Biochemist: The target is the DUF1877 domain-containing protein from Streptomycetaceae, possibly one domain of it: MAVTQQFARVAPDHLECCRATALDSPDADPGWDPPVDDTLDTDWALGGLLRYCRARVPDPGLTALLERVIDGDPGGDIGFLDHPGFYDGIDGPPRILSPAAVSDICRALDRVDLDDVLSGLPADPAEAAVACGFGGFKGDVRAYPARHFTATRDFFRSAALLGICMLVWRD
The binder we start from is a nanobody: QVQLQESGGGLVQPGGSLRLSCAASGSISGIYTMGWYRQAPGKQREPVAISESNGRLLYAEPVKGRFTISRDNAQNKVYLQMNSLKPEDTAVYYCWLTLDGRGTQSWGQGTQVTVSS

In silico complex, binder last:
Amino acid sequence: MAVTQQFARVAPDHLECCRATALDSPDADPGWDPPVDDTLDTDWALGGLLRYCRARVPDPGLTALLERVIDGDPGGDIGFLDHPGFYDGIDGPPRILSPAAVSDICRALDRVDLDDVLSGLPADPAEAAVACGFGGFKGDVRAYPARHFTATRDFFRSAALLGICMLVWRD
Amino acid sequence: QVQLQESGGGLVQPGGSLRLSCAASGSISGIYTMGWYRQAPGKQREPVAISESNGRLLYAEPVKGRFTISRDNAQNKVYLQMNSLKPEDTAVYYCWLTLDGRGTQSWGQGTQVTVSS
């Protein structure tokens, strides 16, 4: 099963409810069951975009932004989500972005000129796929990361509007 | 490319109402999200209301219950009905649109809303 990048936008109060549920549960299950519209799966696209940017885009600020979006921030006292009731446990426990972090990231994402960023993508589709680490990819190598970047930016924008947290993990 | 043109801004007394309109033109195809941002003097531009492509409507807390976003997909327009306006709603309001899968977003030039007695 392929591991993909996951996001969930969540109110701090709801997260506290999940913490309380985990503490009261004999198996520590946080009772995590968000509305589907409050989750986002961006497949492998953001990891591929980051790989391409590290190799070909001389912009440490962009690289740091993508790393933060993909990996989240340390801390946040969310160890109770490191549980089979949250994710499959394959790739590291979930991380969190505070409402302030989400707002900062949203503003940074809004300033990204993705057409300019992708201008260094090799013209040959096979070379472009290699640059992003997309082994055996059969789609449009430029459109795929662009579509998911846009979805990610939209998702962060909505979370920033609501003033809520973002959970990030791979599952 | 997509071009956005706002209208409907102006000067209004506290408690009054305004309706902002935004018309999108150009190469609009596929699934898109539209919304409104605002920028008050000395502050950063912030989202106000978003009409997501799946039909979900989202509002910033200071405007909930007072502002209503709606859209006309046939005409590629989005509206912001602003009721019970307060002085803190004074800002330049920007229409905004993003196309799914293209990484492209478009901004209007902004329309001024001033709430003052």
């Amino acid at each position: 099963m392929a591991v993909t990048q996951q996001f969930a936008r969540v109110a701090p109060d709801h997260l506290e409810c999940c913490r309380a549920t985990a503490l009261d549960s004999p198996d520590a299950d946080p009772g995590w069951d968000p509305p589907v519209d409050d989750t986002l799966d961006t497949d492998w696209a953001l990891g591929g975009l980051l790989r391409y940017c590290r190799a070909r885009v001389p912009d440490p600020g962009l690289t740091a932004l993508l790393e933060r979006v993909i990996d989240g921030d340390p801390g946040g006292d969310i160890g109770f989500l490191d549980h089979p009731g949250f994710y499959d446990g394959i790739d590291g426990p979930p991380r969190i972005l505070s409402p302030a972090a989400v707002s900062d990231i949203c503003r940074a994402l809004d300033r990204v000129d993705l057409d300019d960023v992708l201008s260094g993508l090799p013209a040959d589709p096979a070379e472009a796929a290699v640059a992003c680490g997309f082994g055996g990819f059969k789609g449009d190598v430029r459109a795929y990361p662009a579509r998911h970047f846009t979805a990610t930016r939209d998702f962060f924008r909505s979370a920033a509007l609501l003033g809520i947290c973002m959970l990030v993990w791979r599952d | 490319q997509v071009q956005l043109q706002e209208s409907g801004g102006g000067l209004v007394q506290p408690g009054g109402s305004l309706r902002l309109s935004c018309a999108a033109s150009g190469s609009i195809s596929g699934i898109y999200t539209m919304g409104w941002y605002r920028q008050a003097p000395g502050k950063q531009r912030e989202p106000v209301a978003i009409s997501e492509s799946n039909g979900r409507l989202l509002y910033a807390e200071p405007v909930k219950g007072r502002f209503t976003i709606s859209r006309d997909n046939a005409q590629n327009k989005v509206y912001l009905q602003m009721n019970s306006l307060k002085p803190e709603d004074t800002a330049v309001y920007y229409c905004w649109l993003t196309l799914d899968g293209r990484g492209t977003q478009s901004w209007g030039q902004g329309t001024q809303v001033t709430v003052s007695s």
All structures here are modelled, and the binding changes are a computer's estimates from those predicted interfaces, not measurements.

Biochemist: Step one pairs two mutations, E52F and W96M, numbering straight along the chain. In the template, the binder's Glu52, in CDR2, forms a salt bridge with the target's Arg9 and hydrogen-bonds to its Ser158. Trp96, in CDR3, packs against the target's Arg157. Should I expect the pair to leave binding intact, or change it?

Structural biologist: Change it, for the worse, and by a large predicted margin. The template stays. The model finds no reliable placement for the double mutant, so there are no new contacts to read. Phe52 cannot replace Glu52's charge opposite Arg9, which may contribute, but the two mutations can't be separated here.

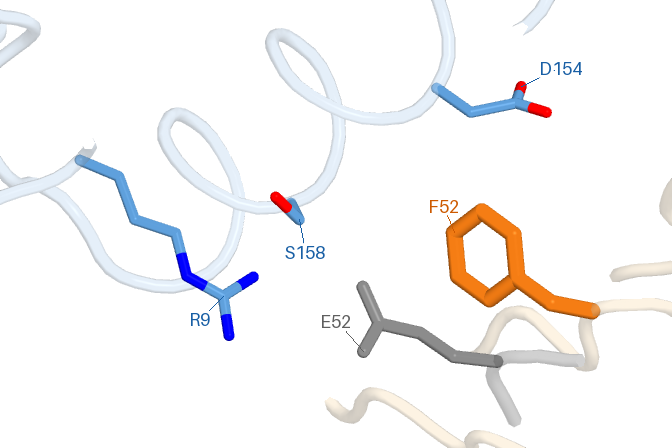
Close-up of E52F with the target's Arg9, Asp154 and Ser158; the old side chain is gray, the new one orange and the target blue. Dashes in these pictures mark polar contacts in a single prediction; the text follows the consensus of the predictions, so the two can differ.

Biochemist: Step two is E52I alone, replacing that same partner of the target's Arg9 and Ser158. What would you expect if it were tested against the target?

Structural biologist: Much weaker binding, by prediction, so the template is unchanged. The variant's pose is again too uncertain to interpret. Isoleucine is uncharged and nonpolar, so it can offer neither the salt bridge nor the hydrogen bond; that loss probably matters.

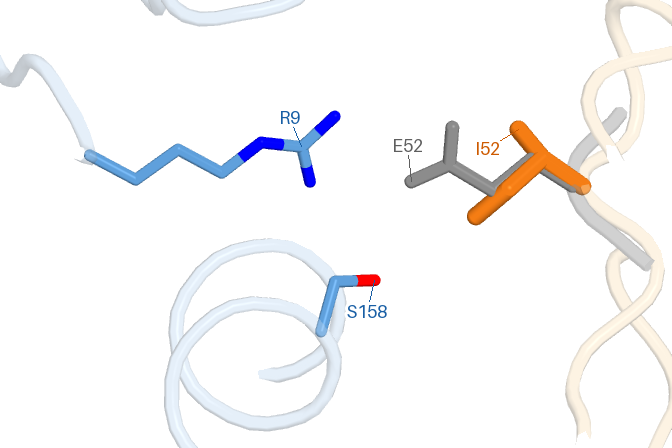
Close-up of E52I, laid onto the earlier design's pose, with the target's Arg9 and Ser158.

Biochemist: Step three is N54Y. Asn54, also in CDR2, makes only slight contact with the target's Asp37. Tell me plainly whether this mutation helps or harms binding.

Structural biologist: It harms it, the prediction says, and we keep the template. Tyr54 is much larger than asparagine, but without a trustworthy pose the contacts can't show why it does worse.

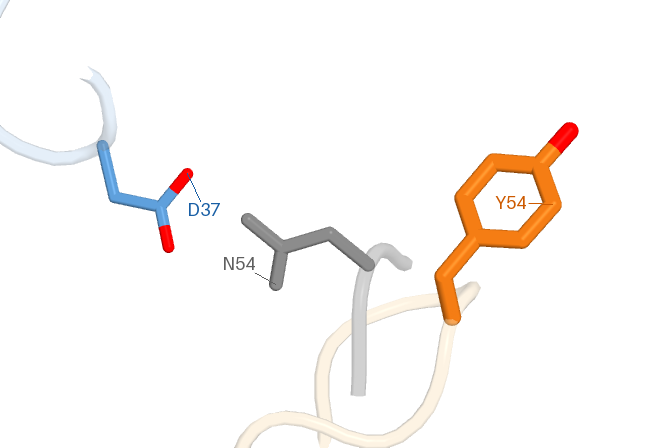
Close-up of N54Y with the target's Asp37.

Biochemist: Step four combines R56G in CDR2 with L99F in CDR3. Arg56 forms a salt bridge with the target's Asp38, though it also sits near the like-charged Arg9. Leu99 only grazes the target's Thr150. Would this variant lose its grip?

Structural biologist: Yes, its grip is predicted to loosen greatly, and the template stands. No dependable interface emerges. Glycine removes the positive charge facing Asp38, a plausible cost, but Phe99 could share the blame.

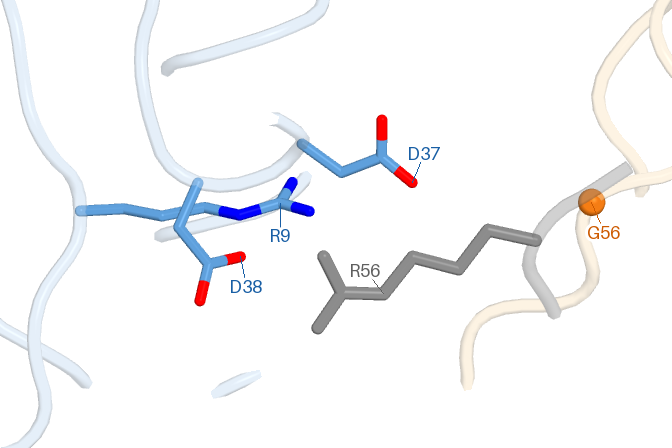
Close-up of R56G with the target's Arg9, Asp37 and Asp38.

Biochemist: Step five makes R56G on its own, with Leu99 kept. Is it deleterious without the second mutation?

Structural biologist: Yes, strongly so, by prediction; the template holds. The pose is unresolved here too, but this variant isolates the position: losing Arg56 is enough for a large predicted drop. The likely reason is the missing charge beside the target's acidic Asp38.

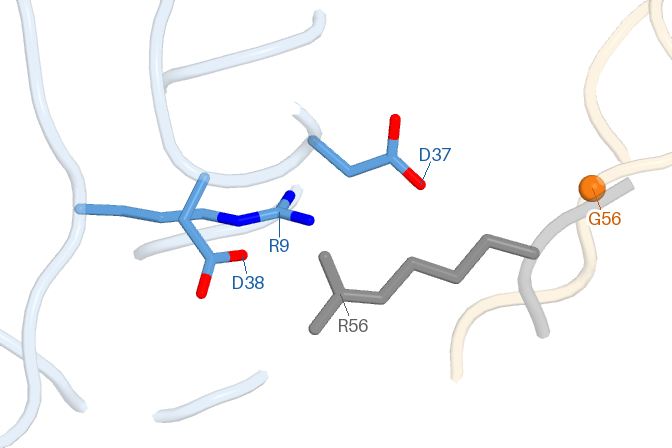
Close-up of R56G, made alone, with the target's Arg9, Asp37 and Asp38.

Biochemist: Step six is T98R in CDR3. Thr98 lies lightly against the target's Thr150, Arg153, Asp154 and Arg157. Does binding stay intact, or change?

Structural biologist: It changes, for the worse, with a large predicted loss. The template remains. The model can't place this variant confidently. One Asp is nearby, but so are two arginines, so a bulky positive side chain may meet repulsion.

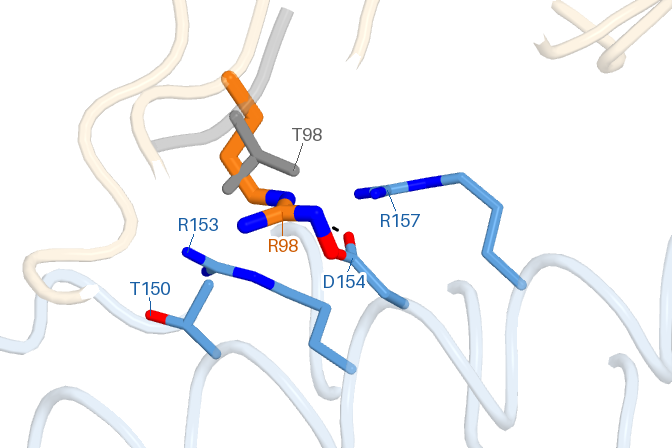
Close-up of T98R with the target's Thr150, Arg153, Asp154 and Arg157.

Biochemist: Step seven joins T98S and T104K, both in CDR3. Thr98 has the light contacts just described, and Thr104 makes similarly faint ones with the target's Asp115, Thr150 and Arg153. What would you expect?

Structural biologist: Stronger binding, plainly so in the prediction, and this double mutant becomes the template. Lys104 now forms a salt bridge with the target's Asp115, while Ser98 keeps only a light touch on Asp154. Opposite charges make Lys104 a sensible contributor, but neither mutation was tested alone.

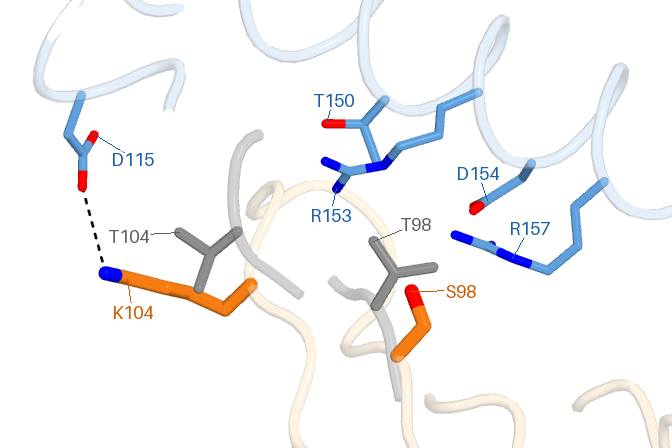
Close-up of T98S and T104K with the target's Asp115, Thr150, Arg153, Asp154 and Arg157.

Biochemist: Step eight is M34T, added to that new template. Met34 is in CDR1 and has no steady contact with the target. Does the mutation help or harm?

Structural biologist: It helps, with a large predicted gain, and it is carried forward. Thr34 doesn't contact the target steadily either. Elsewhere, the binder's Leu58 now packs against the target's Leu162, but that hardly accounts for so large a change. The contacts leave it unexplained.

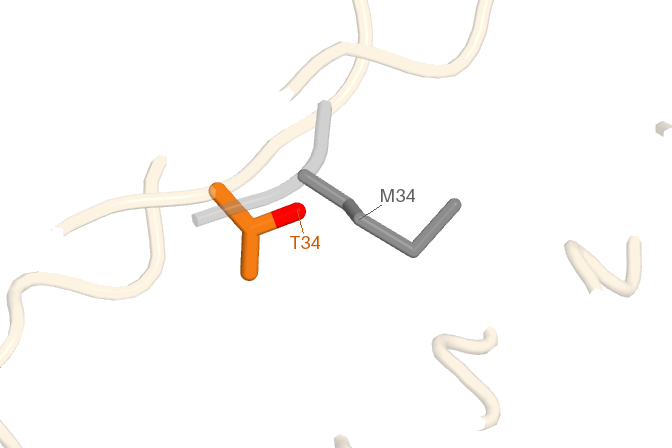
Close-up of M34T; no target residue is close enough to be drawn.

Biochemist: Step nine pairs L58E in CDR2 with R102K in CDR3. Leu58 packs on the target's Ser158 and Leu162; Arg102 lightly touches Leu114, Asp115, Ala146 and Thr150. Would the variant lose its grip?

Structural biologist: Yes, it is predicted to loosen badly, so the template stays. No clear pose comes out. Glu58 would put a charge where leucine met the nonpolar Leu162, a likely problem, though the share due to Lys102 is unknown.

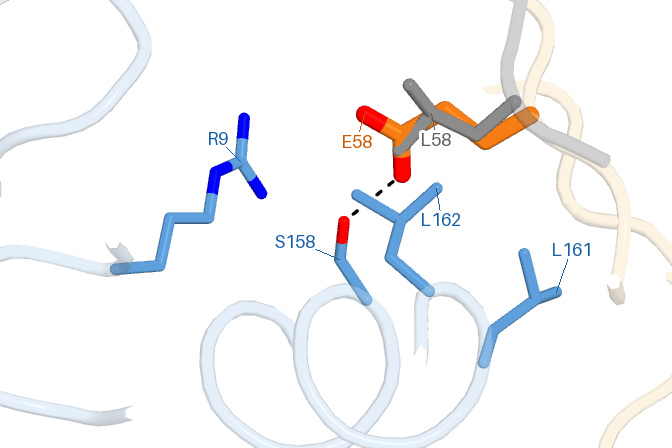
Close-up of L58E with the target's Arg9, Ser158, Leu161 and Leu162.

Biochemist: Step ten is E52D. Glu52 still holds the target's Arg9 and Ser158, and aspartate keeps the negative charge. Is it deleterious?

Structural biologist: Yes, binding is predicted to be weaker, and the template is kept. Asp52 has no steady contact with the target. Arg56 shifts its salt bridge from Asp38 to Asp37, and Leu58 loses Ser158 and Leu162. Tyr37 gains a hydrogen bond to the target's Asp110, without rescuing the prediction. Aspartate's shorter side chain probably fails to keep Glu52's contacts.

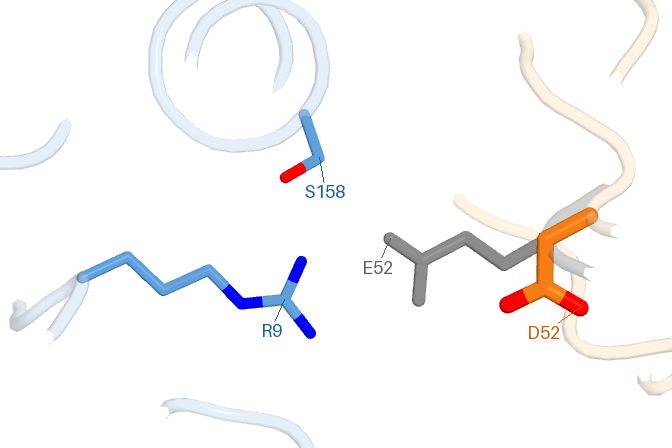
Close-up of E52D with the target's Arg9 and Ser158.

Biochemist: Step eleven is L58F, replacing the leucine that packs on the target's Ser158 and Leu162. Intact, or changed?

Structural biologist: Roughly intact, by prediction, so the template doesn't move. Phe58 keeps both contacts and adds packing on the target's Arg9. The binder's Thr33 also gains contact with Asp154, and Ser98 a hydrogen bond to Arg153. A larger nonpolar side chain seems tolerated here, but the extra contacts bring no predicted gain.

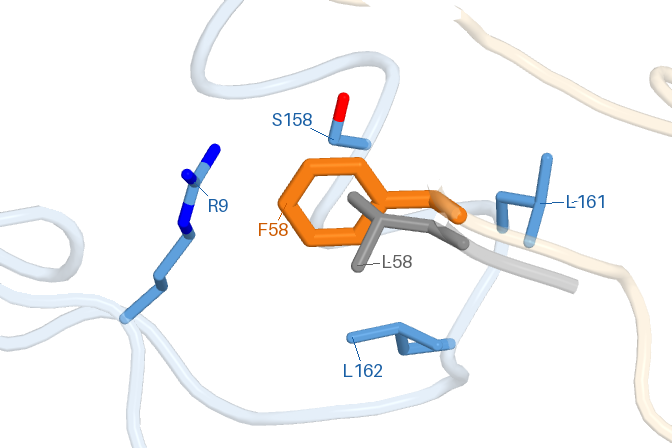
Close-up of L58F with the target's Arg9, Ser158, Leu161 and Leu162.

Biochemist: Step twelve is R56E, which reverses the charge that pairs with the target's Asp38 and sits near its Arg9. What would you expect?

Structural biologist: Much weaker binding, according to the model; the template stays. Glu56 does form a salt bridge with Arg9, but it also sits near the like-charged Asp37. Glu52 loses its hydrogen bond to Ser158, and Leu58 its packing on Leu162, while Tyr37 gains a hydrogen bond to Asp110. Repulsion from the acidic patch probably outweighs the new pairing.

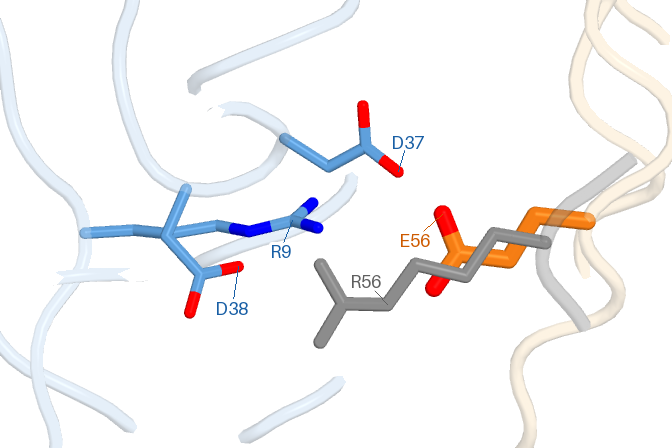
Close-up of R56E with the target's Arg9, Asp37 and Asp38.

Biochemist: Step thirteen joins G101S and Q105N in CDR3. Gly101 only brushes the target's Ala143, Ala146, Arg147 and Thr150. Gln105 hydrogen-bonds to Asp110 and Arg157 and packs on Arg153. Help or harm?

Structural biologist: Neither, really: predicted binding is about the same, and the template is retained. Asn105 hydrogen-bonds to Arg153 and Arg157 but loses Asp110; Ser101 lightly touches Ala146. Tyr37 picks up a hydrogen bond to Asp110, Thr33 packs on Asp154 and Ile50 on Ser158. These exchanges may offset one another, but the pair can't be untangled.

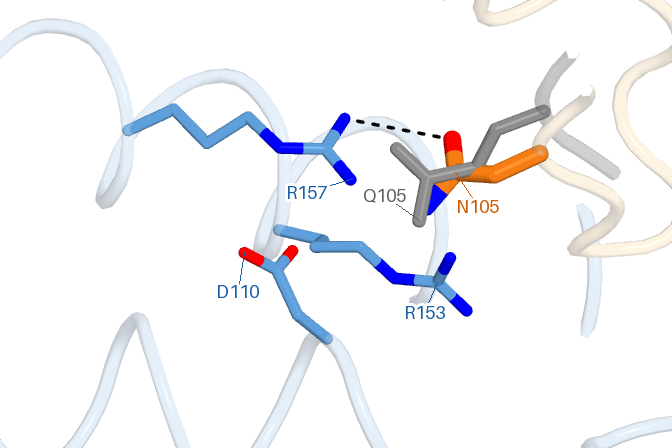
Close-up of Q105N with the target's Asp110, Arg153 and Arg157.

Biochemist: Step fourteen is S98G. In the template, Ser98 hydrogen-bonds to the target's Asp154. Would the variant lose its grip?

Structural biologist: Yes, somewhat, by prediction, and the template keeps Ser98. Gly98 has no steady target contact. With no side chain, glycine can't replace serine's polar group, which likely explains the loss.

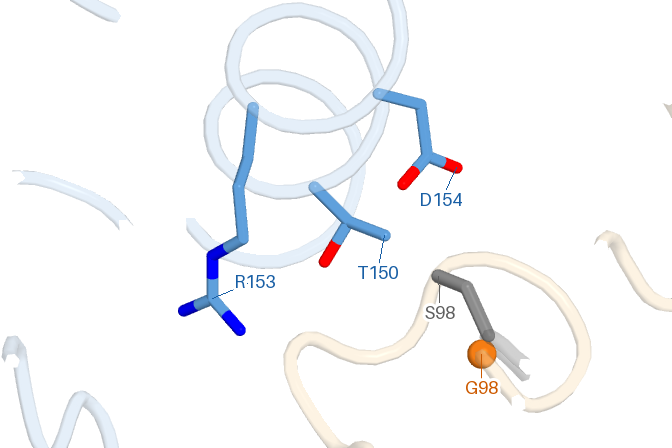
Close-up of S98G with the target's Thr150, Arg153 and Asp154.

Biochemist: Step fifteen is Q105V, which gives up glutamine's hydrogen bonds to the target's Asp110 and Arg157. Is it deleterious?

Structural biologist: No, it is predicted to be advantageous, and Val105 enters the template. It packs on Asp110 and Arg153. Thr33 gains contact with Asp154 and Pro47 with Ala160, while Glu52 loses Arg9 and Ser158, and Arg56 loses Asp38. Nonpolar packing may suit position 105 better than polar contacts do.

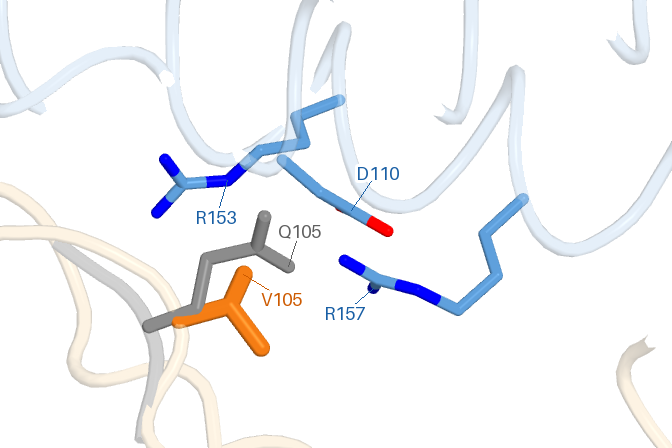
Close-up of Q105V, with the old binder laid onto the new pose, and the target's Asp110, Arg153 and Arg157.

Biochemist: Step sixteen is V105N, exchanging that valine, packed on Asp110 and Arg153, for a polar residue. Intact, or changed?

Structural biologist: Changed, for the worse, in the prediction; Val105 stays in the template. Asn105 hydrogen-bonds to Asp110, Arg153 and Arg157, and Glu52 recovers Arg9 and Ser158. Arg56 switches from Asp37 to Asp38, and the binder's Asp100 loses its packing on Arg147. More polar contacts don't mean better predicted binding, which again suggests that a nonpolar side chain fits here.

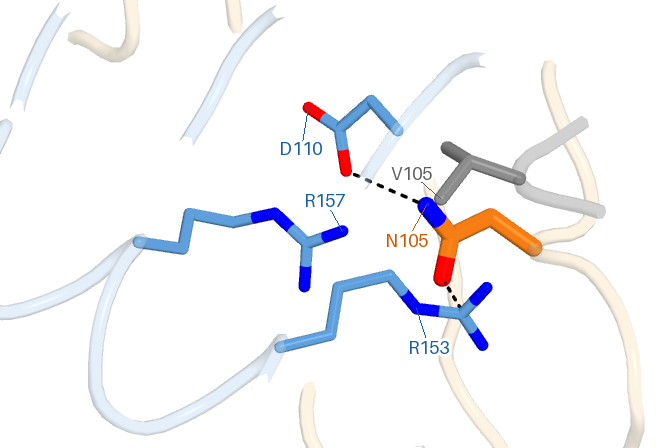
Close-up of V105N with the target's Asp110, Arg153 and Arg157.

Biochemist: Step seventeen is G101Y. Gly101's backbone hydrogen-bonds to the target's Thr150. What would you expect from a large aromatic there?

Structural biologist: Weaker binding, by prediction, so the template keeps Gly101. Tyr101 packs on Arg147, but the backbone hydrogen bond to Thr150 goes. Pro47 loses Ala160 and Arg56 trades Asp37 for Asp38, though Glu52 regains Arg9 and Ser158. Tyrosine's bulk probably disturbs the fit.

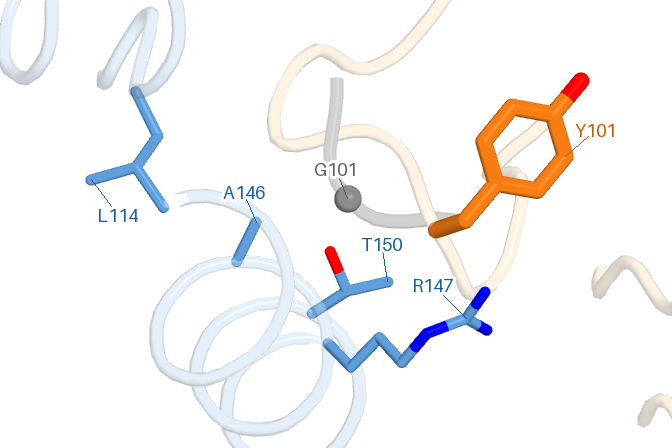
Close-up of G101Y with the target's Leu114, Ala146, Arg147 and Thr150.

Biochemist: Step eighteen pairs L58I and S98R. Leu58 now lies lightly against the target's Arg9, Ser158 and Leu161, and Ser98 hydrogen-bonds to Arg153. Help or harm?

Structural biologist: Harm, and a large one in the prediction; the template is unchanged. The pose can't be trusted. Arg98 would bring a positive charge towards Arg153, a likely source of trouble, but Ile58's part is unknown.

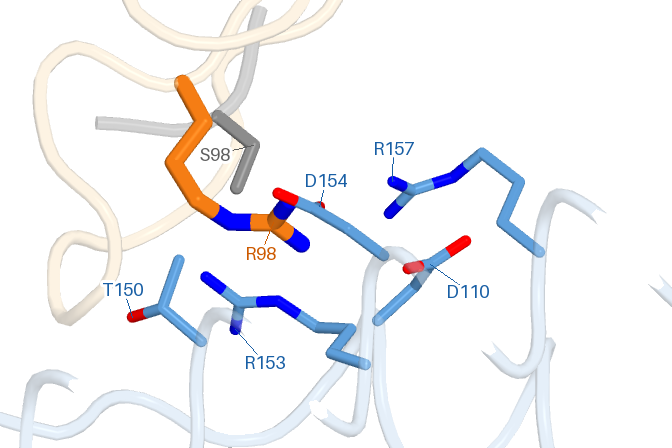
Close-up of S98R, laid onto the earlier design's pose, with the target's Asp110, Thr150, Arg153, Asp154 and Arg157.

Biochemist: Which design stands at the end, then?

Structural biologist: The one carrying M34T, T98S, T104K and Q105V, predicted to bind far better than the start: QVQLQESGGGLVQPGGSLRLSCAASGSISGIYTTGWYRQAPGKQREPVAISESNGRLLYAEPVKGRFTISRDNAQNKVYLQMNSLKPEDTAVYYCWLSLDGRGKVSWGQGTQVTVSS

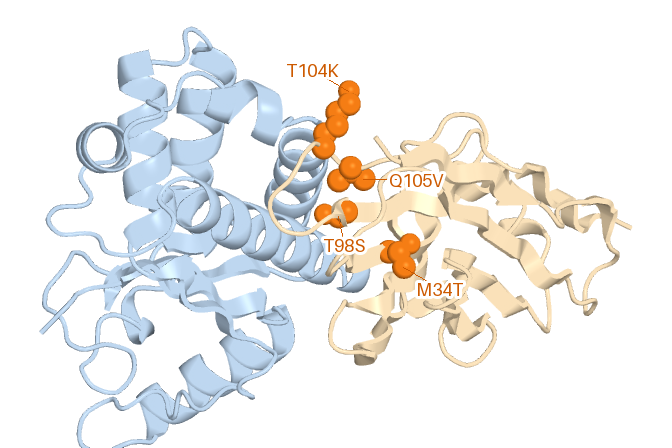
The whole final complex, target pale blue and binder pale orange, with the side chains that differ from the start as orange spheres.

Biochemist: What does this target want from a binder?

Structural biologist: The predictions favor a mostly nonpolar centre with matched charges around it. Trp96 and Tyr37 pack on the target's Arg157, while Ile50 and Pro47 cover Leu161. Position 105 favors a small nonpolar side chain against Asp110 and Arg153.

Keep a positive charge at 56, facing Asp37 and Asp38: glycine and glutamate both fare much worse. Lysine at 104 suits the acidic Asp113 and Asp115, though its gain came together with T98S. Position 98 favors a small polar residue; glycine does worse, and arginine failed both alone and in a pair.

At 58, leucine or phenylalanine serves; glutamate and isoleucine appeared only in failed pairs. Keep Gly101 rather than tyrosine; serine was neutral alongside Q105N. Leave Asn54 rather than tyrosine. Glu52 was the best choice in the earlier templates, but its contacts are absent from the final interface, so its importance there is uncertain. Threonine at 34 is favored for reasons the contacts don't reveal.

Above all, avoid unmatched charge, and don't judge a mutation by how many contacts it adds.